The surface that the binder covered on this target, a universal stress protein from Eubacteriales, was built from a stretch of helix and the strands beside it, with smaller contributions from a second helix and the start of the chain. It offered a mixture of polar and hydrophobic side chains.

Target sequence: MNYKVLVGITIQENSRRLIAEGFNLSQSIDAPLHILHIRKGETIFDRPESSELLSDLFAYGGELGGEVHFLCSNNIPETITSFIKENDITHLVIGETPNGNSISPGSSVYEQLKSQIGDIEIVVLPREIIEDKMA

The binder was a nanobody (VHH) of 117 residues, which began as: QLQLVESGGGLVQAGGSMRLSCAASGFIDSMEIGWHRQAPGKQRELVAKIYFTVALYDDSVKGRFTISRDNTKNTVYLQMNSLKVEDTAVYYCAATLYSPGGKYTYWGQGTQVTVSS

Co-folded model of the target and the binder:
């Protein structure tokens, strides 16, 4: 078996749980762990921002033995798809979002991934009700 | 004190089918759930395991056994089809938590499956 787990994260406190669950899956199936954040934009230099939360998330992923990846893209679905193909990812772990902007069952991006990468397992982790944020 | 209770075992003729259930006393959503079996005189061996929607099977049962879970009922199932005499064993349910510090496994008490020719 030649499995590889990829966790796709956003810059949110809840992404720590996502990394932990991706680690658990990687242990269950004896697979390397990869962690990916894609920031919207053309390069990392277009809007150089320091994010302590992203740094903390990547540090946590690295402590769990994961390989961390940071990419910039104006076409996130295409970039995820290319990353999965180029790195032979077999299991994609993503979080459910309250506003439906993530890759989830029924979205066009989810269907695109399944059609283009027929053997990919997409694991969507349920979002816990955490807090009420002011709009 | 997570408790696991297996049920559904019994006597079945070769070629038949049987479904095992494992009821958990608490949430198992973030746990790996597995079925193991131990035949007389043999070591306990993994049969199938599932973490969320990802299932893995021992080669001896691939295509015949299906593991599934119903998180609304805190229950995991093992559907066993095309049963063979060599499938005769005590079947155990196991729930495993993984953490950076190691793993922790809870075991059920087992249910007997006997396949007669």
């Amino acid at each position: 078996m030649n499995y590889k787990v990829l966790v796709g994260i956003t810059i949110q406190e809840n992404s720590r749980r996502l990394i932990a669950e991706g680690f658990n899956l990687s242990q269950s199936i004896d697979a390397p762990l990869h962690i990916l954040h894609i920031r919207k934009g053309e390069t990392i230099f277009d809007r150089p921002e320091s994010s302590e939360l992203l740094s903390d998330l990547f540090a946590y992923g690295g402590e769990l033995g994961g390989e961390v990846h940071f990419l910039c893209s104006n076409n996130i679905p295409e970039t995820i798809t290319s990353f999965i193909k180029e790195n032979d990812i077999t299991h994609l772990v993503i979080g459910e979002t309250p506003n439906g902007n993530s890759i989830s069952p029924g979205s066009s991006v989810y269907e695109q991934l399944k059609s283009q990468i027929g053997d990919i397992e997409i694991v969507v982790l349920p979002r816990e009700i955490i807090e009420d944020k002011m709009a | 004190q997570l408790q696991l209770v297996e049920s559904g075992g019994g006597l079945v003729q070769a070629g038949g089918s049987m479904r095992l259930s494992c009821a958990a006393s608490g949430f198992i959503d973030s746990m790996e759930i597995g079925w193991h079996r131990q035949a007389p005189g043999k070591q306990r061996e993994l049969v199938a395991k599932i973490y969320f929607t990802v299932a893995l099977y021992d080669d001896s049962v691939k295509g015949r056994f299906t593991i599934s879970r119903d998180n609304t009922k805190n229950t995991v199932y093992l559907q066993m089809n095309s049963l063979k005499v060599e499938d005769t064993a005590v079947y155990y349910c196991a729930a495993t938590l993984y953490s950076p510090g190691g793993k922790y496994t809870y075991w059920g008490q087992g249910t007997q499956v006997t396949v007669s020719s």

Residues are numbered sequentially along each chain, without an antibody numbering scheme. All structures and binding outcomes here were computed, and none was checked by experiment. Each variant was made from the template, meaning the best design up to that point, and was compared with it. The starting design served as the first template.

With Y98L, in CDR3, computed binding went up sharply. The starting design could not be placed on the target with confidence, whereas the variant docked with L98 lying against target N24 and joined to it by a backbone hydrogen bond. Leucine is smaller than tyrosine and lacks its hydroxyl, which may have helped the loop settle against the helix. This variant became the template.

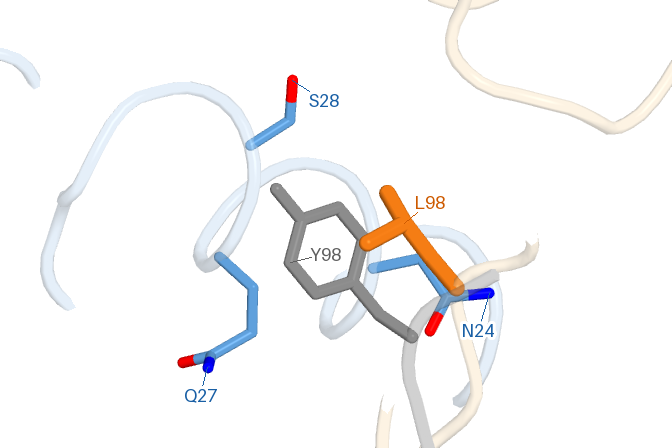
Y98L beside target N24, Q27 and S28, with the old side chain in gray, the new one in orange and target residues in blue. Each close-up shows one of several predicted models, with close polar atoms joined by dashes; the discussion ignores those that don't recur across predictions.

L98F was predicted to be severely damaging. Leucine had both packed against and hydrogen-bonded to target N24, but with phenylalanine no reliable binding arrangement emerged. Both side chains are hydrophobic, so that property alone was apparently insufficient in this template, which kept L98.

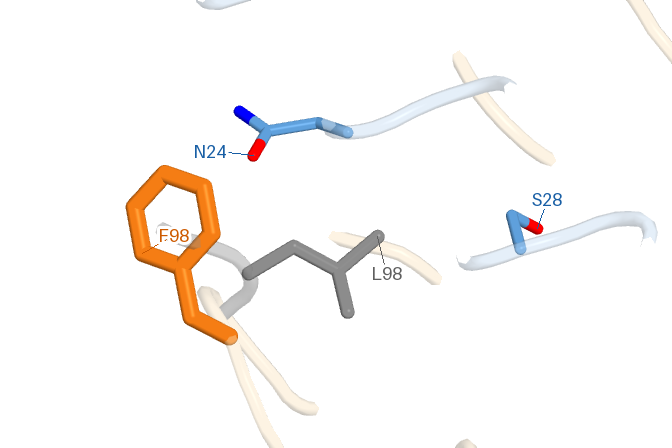
L98F near target N24 and S28, with the variant laid onto the template's pose.

The pair E32A+F52L, in CDR1 and CDR2, sent computed binding far down. Binder E32 had formed a hydrogen bond with target S28, which alanine only grazed. Position 52 rested on target L125 with either side chain, and binder L98 gained packing against target S28. The lost hydrogen bond was a plausible cause, although this variant alone could not separate the two mutations. The pair was dropped.

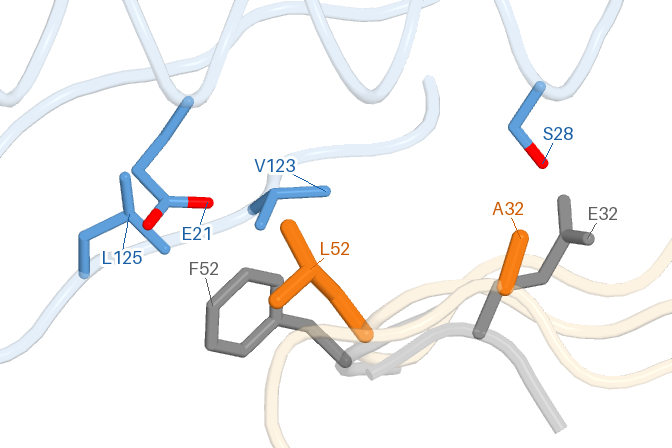
E32A+F52L with target E21, S28, V123 and L125.

L98N was predicted to impair binding greatly. In place of leucine's contacts with target N24, there was no trustworthy docking at all. Asparagine is close to leucine in size but ends in a polar amide, suggesting that leucine's nonpolar surface had mattered. The template was unchanged.

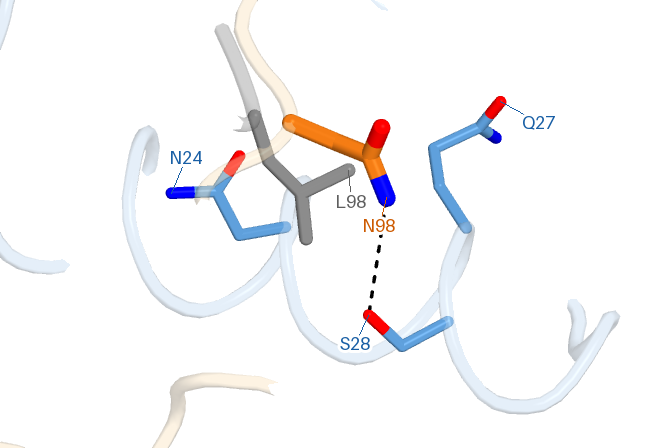
L98N alongside target N24, Q27 and S28.

In CDR2, K49Y brought a steep fall in computed binding and was discarded. Lysine had donated a hydrogen bond to the backbone of target S28, while the tyrosine variant had no well-defined position on the target. A rigid ring probably could not stand in for a flexible chain that carries its amine to a backbone carbonyl.

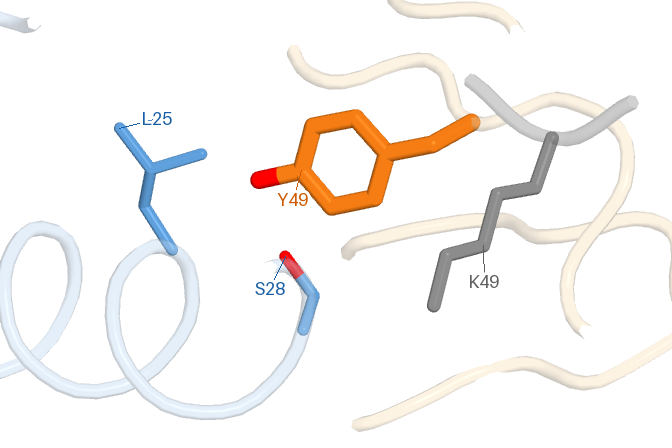
K49Y with target L25 and S28.

F52L on its own was predicted to be advantageous. Phenylalanine had leaned on target L125, and leucine lay against both V123 and L125, perhaps because a branched side chain fitted these aliphatic strand residues better than a flat ring. The result also pointed to E32A as the harmful member of the earlier pair. The template now carried F52L+Y98L.

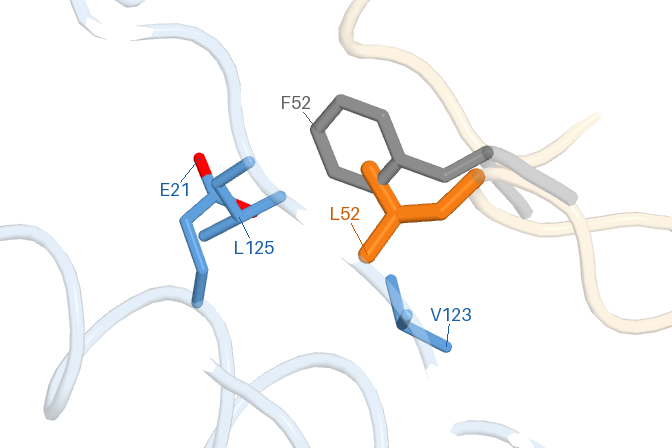
F52L beside target E21, V123 and L125.

Computed binding dropped a long way with K49S. The hydrogen bond to the backbone of target S28 disappeared, and serine made no lasting contact in its place. Binder L56 also lost its packing against target I29. Serine can donate a hydrogen bond but was presumably too short to reach, so K49 stayed.

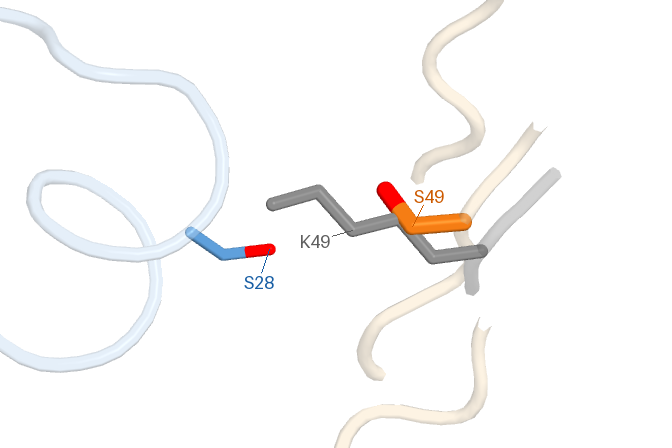
K49S next to target S28.

K49Y, repeated on the template containing L52, was again predicted to be highly damaging. Lysine's bond to the target S28 backbone gave way to a complex that could not be modelled reliably. With both a small and a large replacement faring badly, this position seemed to depend on lysine's particular reach and amine. The mutation was set aside.

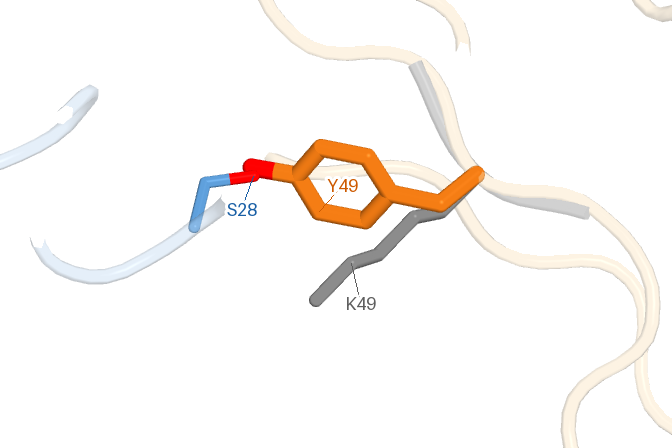
K49Y near target S28, with the variant superimposed on the template's pose.

S30R+S99Q, in CDR1 and CDR3, was predicted to impair binding. Binder S30 had only brushed target E131, whereas arginine packed against target E128 and formed a salt bridge with it. Position 99 traded faint contact with target F23 and N24 for faint contact with target L53. The nanobody shifted, however, so that its L52 left target V123 and L125, and its V54 left target E121. The salt bridge apparently did not repay the lost packing. Neither mutation could be blamed individually, and neither was kept.

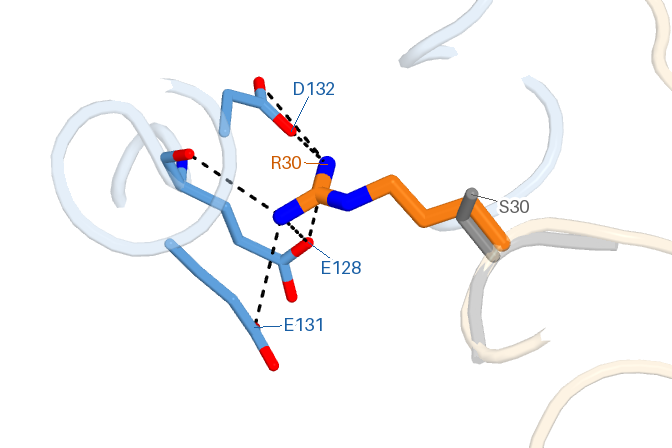
S30R with target E128, E131 and D132, the old binder laid onto the new pose.

S99D was predicted to be tolerated, with no clear gain or loss. Serine had skimmed target F23 and N24, and aspartate skimmed only N24. So marginal a contact probably gave the new charge little to interact with. The template retained S99.

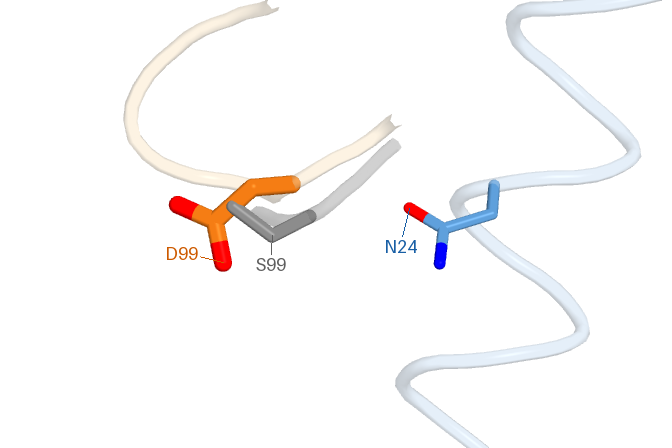
S99D beside target N24.

After F27M, in CDR1, computed binding stayed about level. Phenylalanine had rested on target M134, near the end of the chain, and methionine found no stable partner. That contact therefore seemed to contribute little, and the template remained as it was.

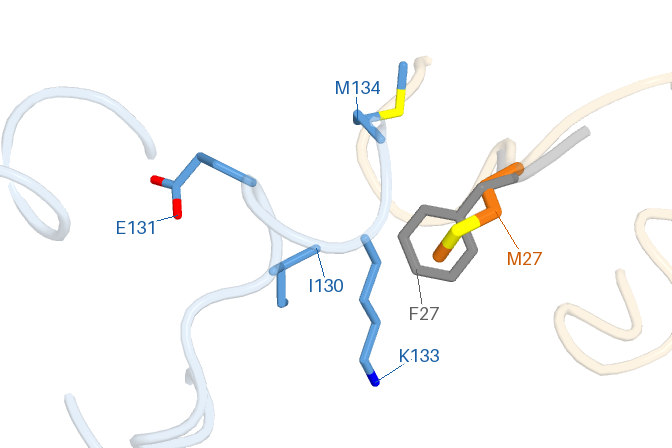
F27M with target I130, E131, K133 and M134.

The CDR2 mutation L56Y lowered computed binding substantially and was rejected. Leucine had nestled against target Y3 and I29, but tyrosine held no consistent contact with the target. The longer, more polar ring may have been unable to fit this hydrophobic patch.

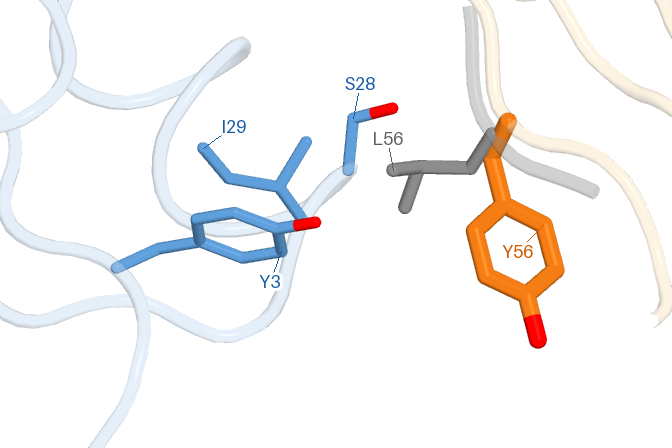
L56Y near target Y3, S28 and I29.

S30N made little difference to predicted binding. Serine's glancing contact with target E131 was lost, and asparagine established nothing durable. Exchanging small polar residues at the rim of the interface appeared to be neutral, and S30 remained in the template.

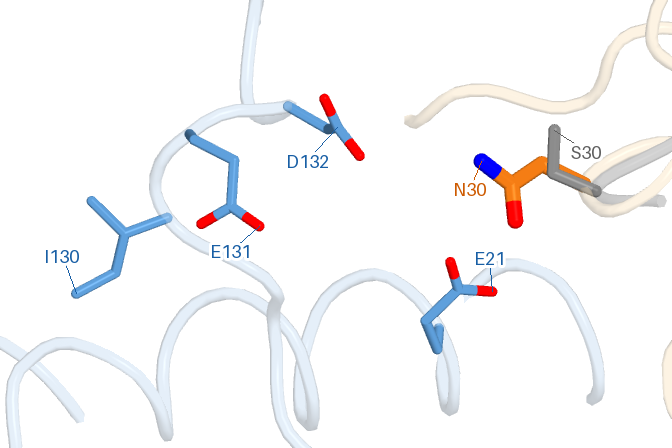
S30N with target E21, I130, E131 and D132.

M31H, at the next CDR1 position, left computed binding essentially unchanged. Neither methionine nor histidine engaged the target persistently, which probably explained why such different chemistry had so little effect. The mutation was not carried forward.

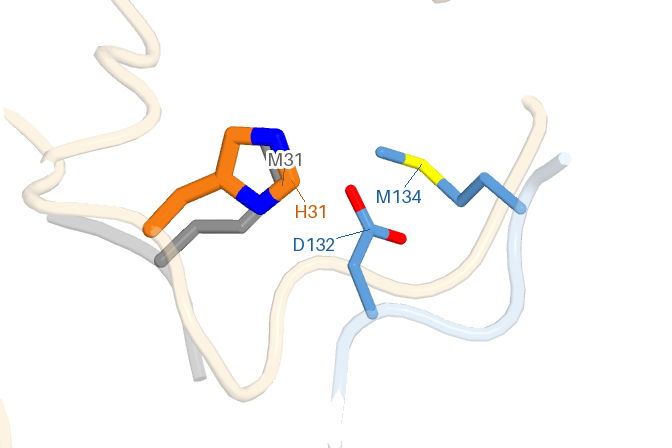
M31H alongside target D132 and M134.

V54L, in CDR2, was predicted to be very damaging. Valine had sat against target L25, H91 and E121, where the helix met the strands, and the leucine variant could not be docked with any certainty. Leucine adds just one carbon but also branches farther from the backbone, so it may have overfilled a snug site. V54 was retained.

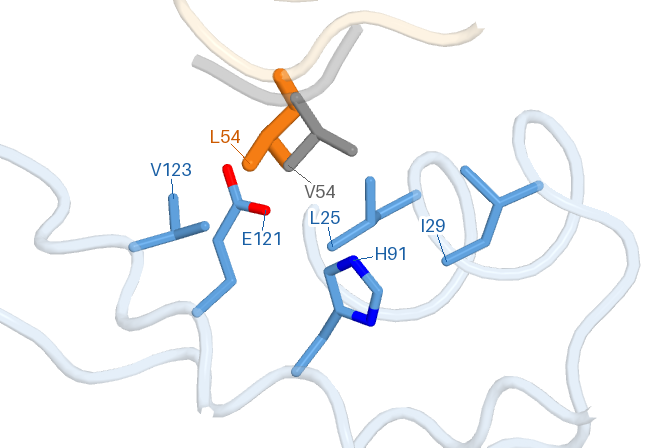
V54L among target L25, I29, H91, E121 and V123, with the variant laid onto the template's pose.

Computed binding went down with L98Q. Leucine's packing and backbone hydrogen bond at target N24 were replaced by light touches on target F23, N24 and Q27. The binder moved, and its P100 came away from target F23. As with asparagine, a polar amide seemed a poor substitute for a hydrocarbon side chain, and the template stood.

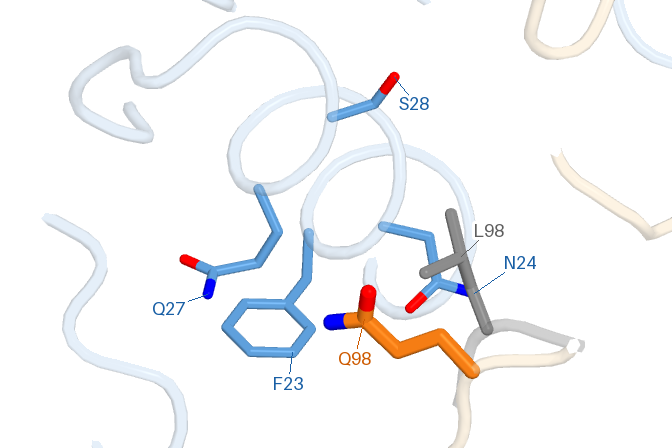
L98Q with target F23, N24, Q27 and S28.

L97T+L98F was predicted to improve binding, and both mutations entered the template. Position 97 had no sustained target contact before or after. F98 lacked leucine's backbone hydrogen bond but spread its packing from target N24 to Q27 and S28, while binder P100 lost its contact with target F23. A broad ring can cover neighbouring turns of a helix, which may have helped. Yet L98F had fared badly when the binder carried F52 and L97. Its value thus seemed to depend on T97, L52 or both, and the contacts did not reveal how.

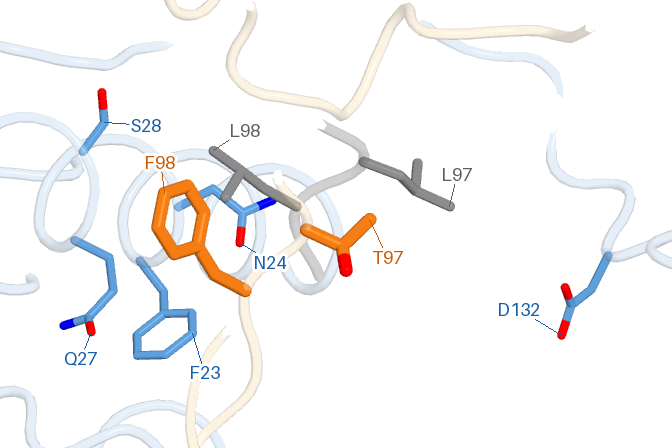
L97T+L98F with target F23, N24, Q27, S28 and D132.

Y51K+F98Y drove computed binding steeply down. Binder Y51 had hydrogen-bonded to target E21 and N24 and packed against N24 and L25, while binder F98 had covered target N24, Q27 and S28. With both replaced, no dependable placement remained. Lysine may have failed to reproduce the ring's packing, and tyrosine at 98 restored a residue of the starting design, but their effects could not be separated. Neither was adopted.

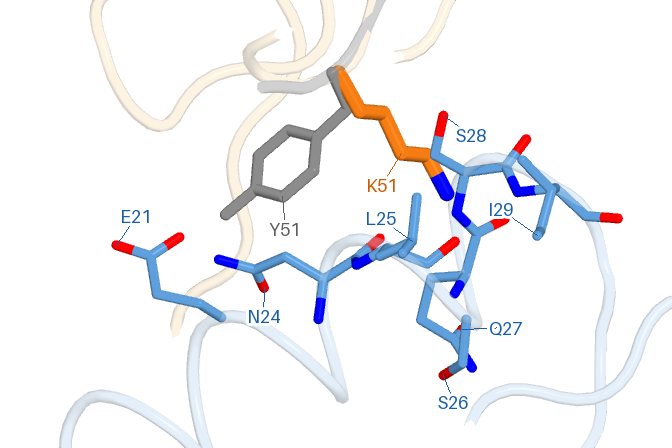
Y51K with target E21 and N24 through I29, the variant superimposed on the template's pose.

The best design overall was therefore the L97T+L98F variant, which differed from the start by F52L+L97T+Y98F. Its computed binding was far above that of the starting design, and its interface was predicted with moderate confidence.

Final sequence: QLQLVESGGGLVQAGGSMRLSCAASGFIDSMEIGWHRQAPGKQRELVAKIYLTVALYDDSVKGRFTISRDNTKNTVYLQMNSLKVEDTAVYYCAATTFSPGGKYTYWGQGTQVTVSS

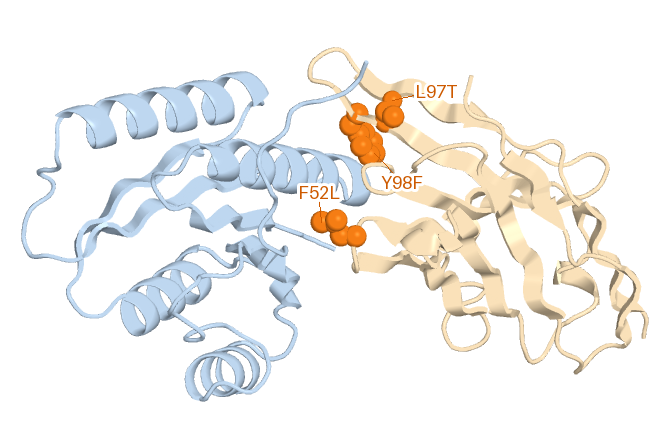
The whole final complex, with the target in pale blue, the binder in pale orange and the side chains that differ from the start as orange spheres.

Taken together, the predictions favored a binder that met the target helix with well-placed hydrogen bonds. Binder E32 bonded to target S28, the long amine-tipped K49 reached that residue's backbone, and Y51 combined bonds to target E21 and N24 with aromatic packing. The evidence was most direct for K49, since E32 and Y51 were changed only in pairs.

Beside these bonds, the predictions favored compact aliphatic side chains in CDR2: L52 on target V123 and L125, V54 on target L25, H91 and E121, and L56 on target Y3 and I29. In CDR3 they favored a nonpolar residue at 98 against target N24, either leucine or, in the company of T97 and L52, phenylalanine. Binder P100 added packing on target L64 in the final design.

Binder positions 27, 30, 31 and 99 each accepted a single substitution without predicted benefit. The changes to avoid, by these predictions, were larger side chains at binder positions 52, 54 and 56, polar ones at 98, removal of the hydrogen bonds to target S28, and new peripheral contacts gained at the expense of CDR2 packing.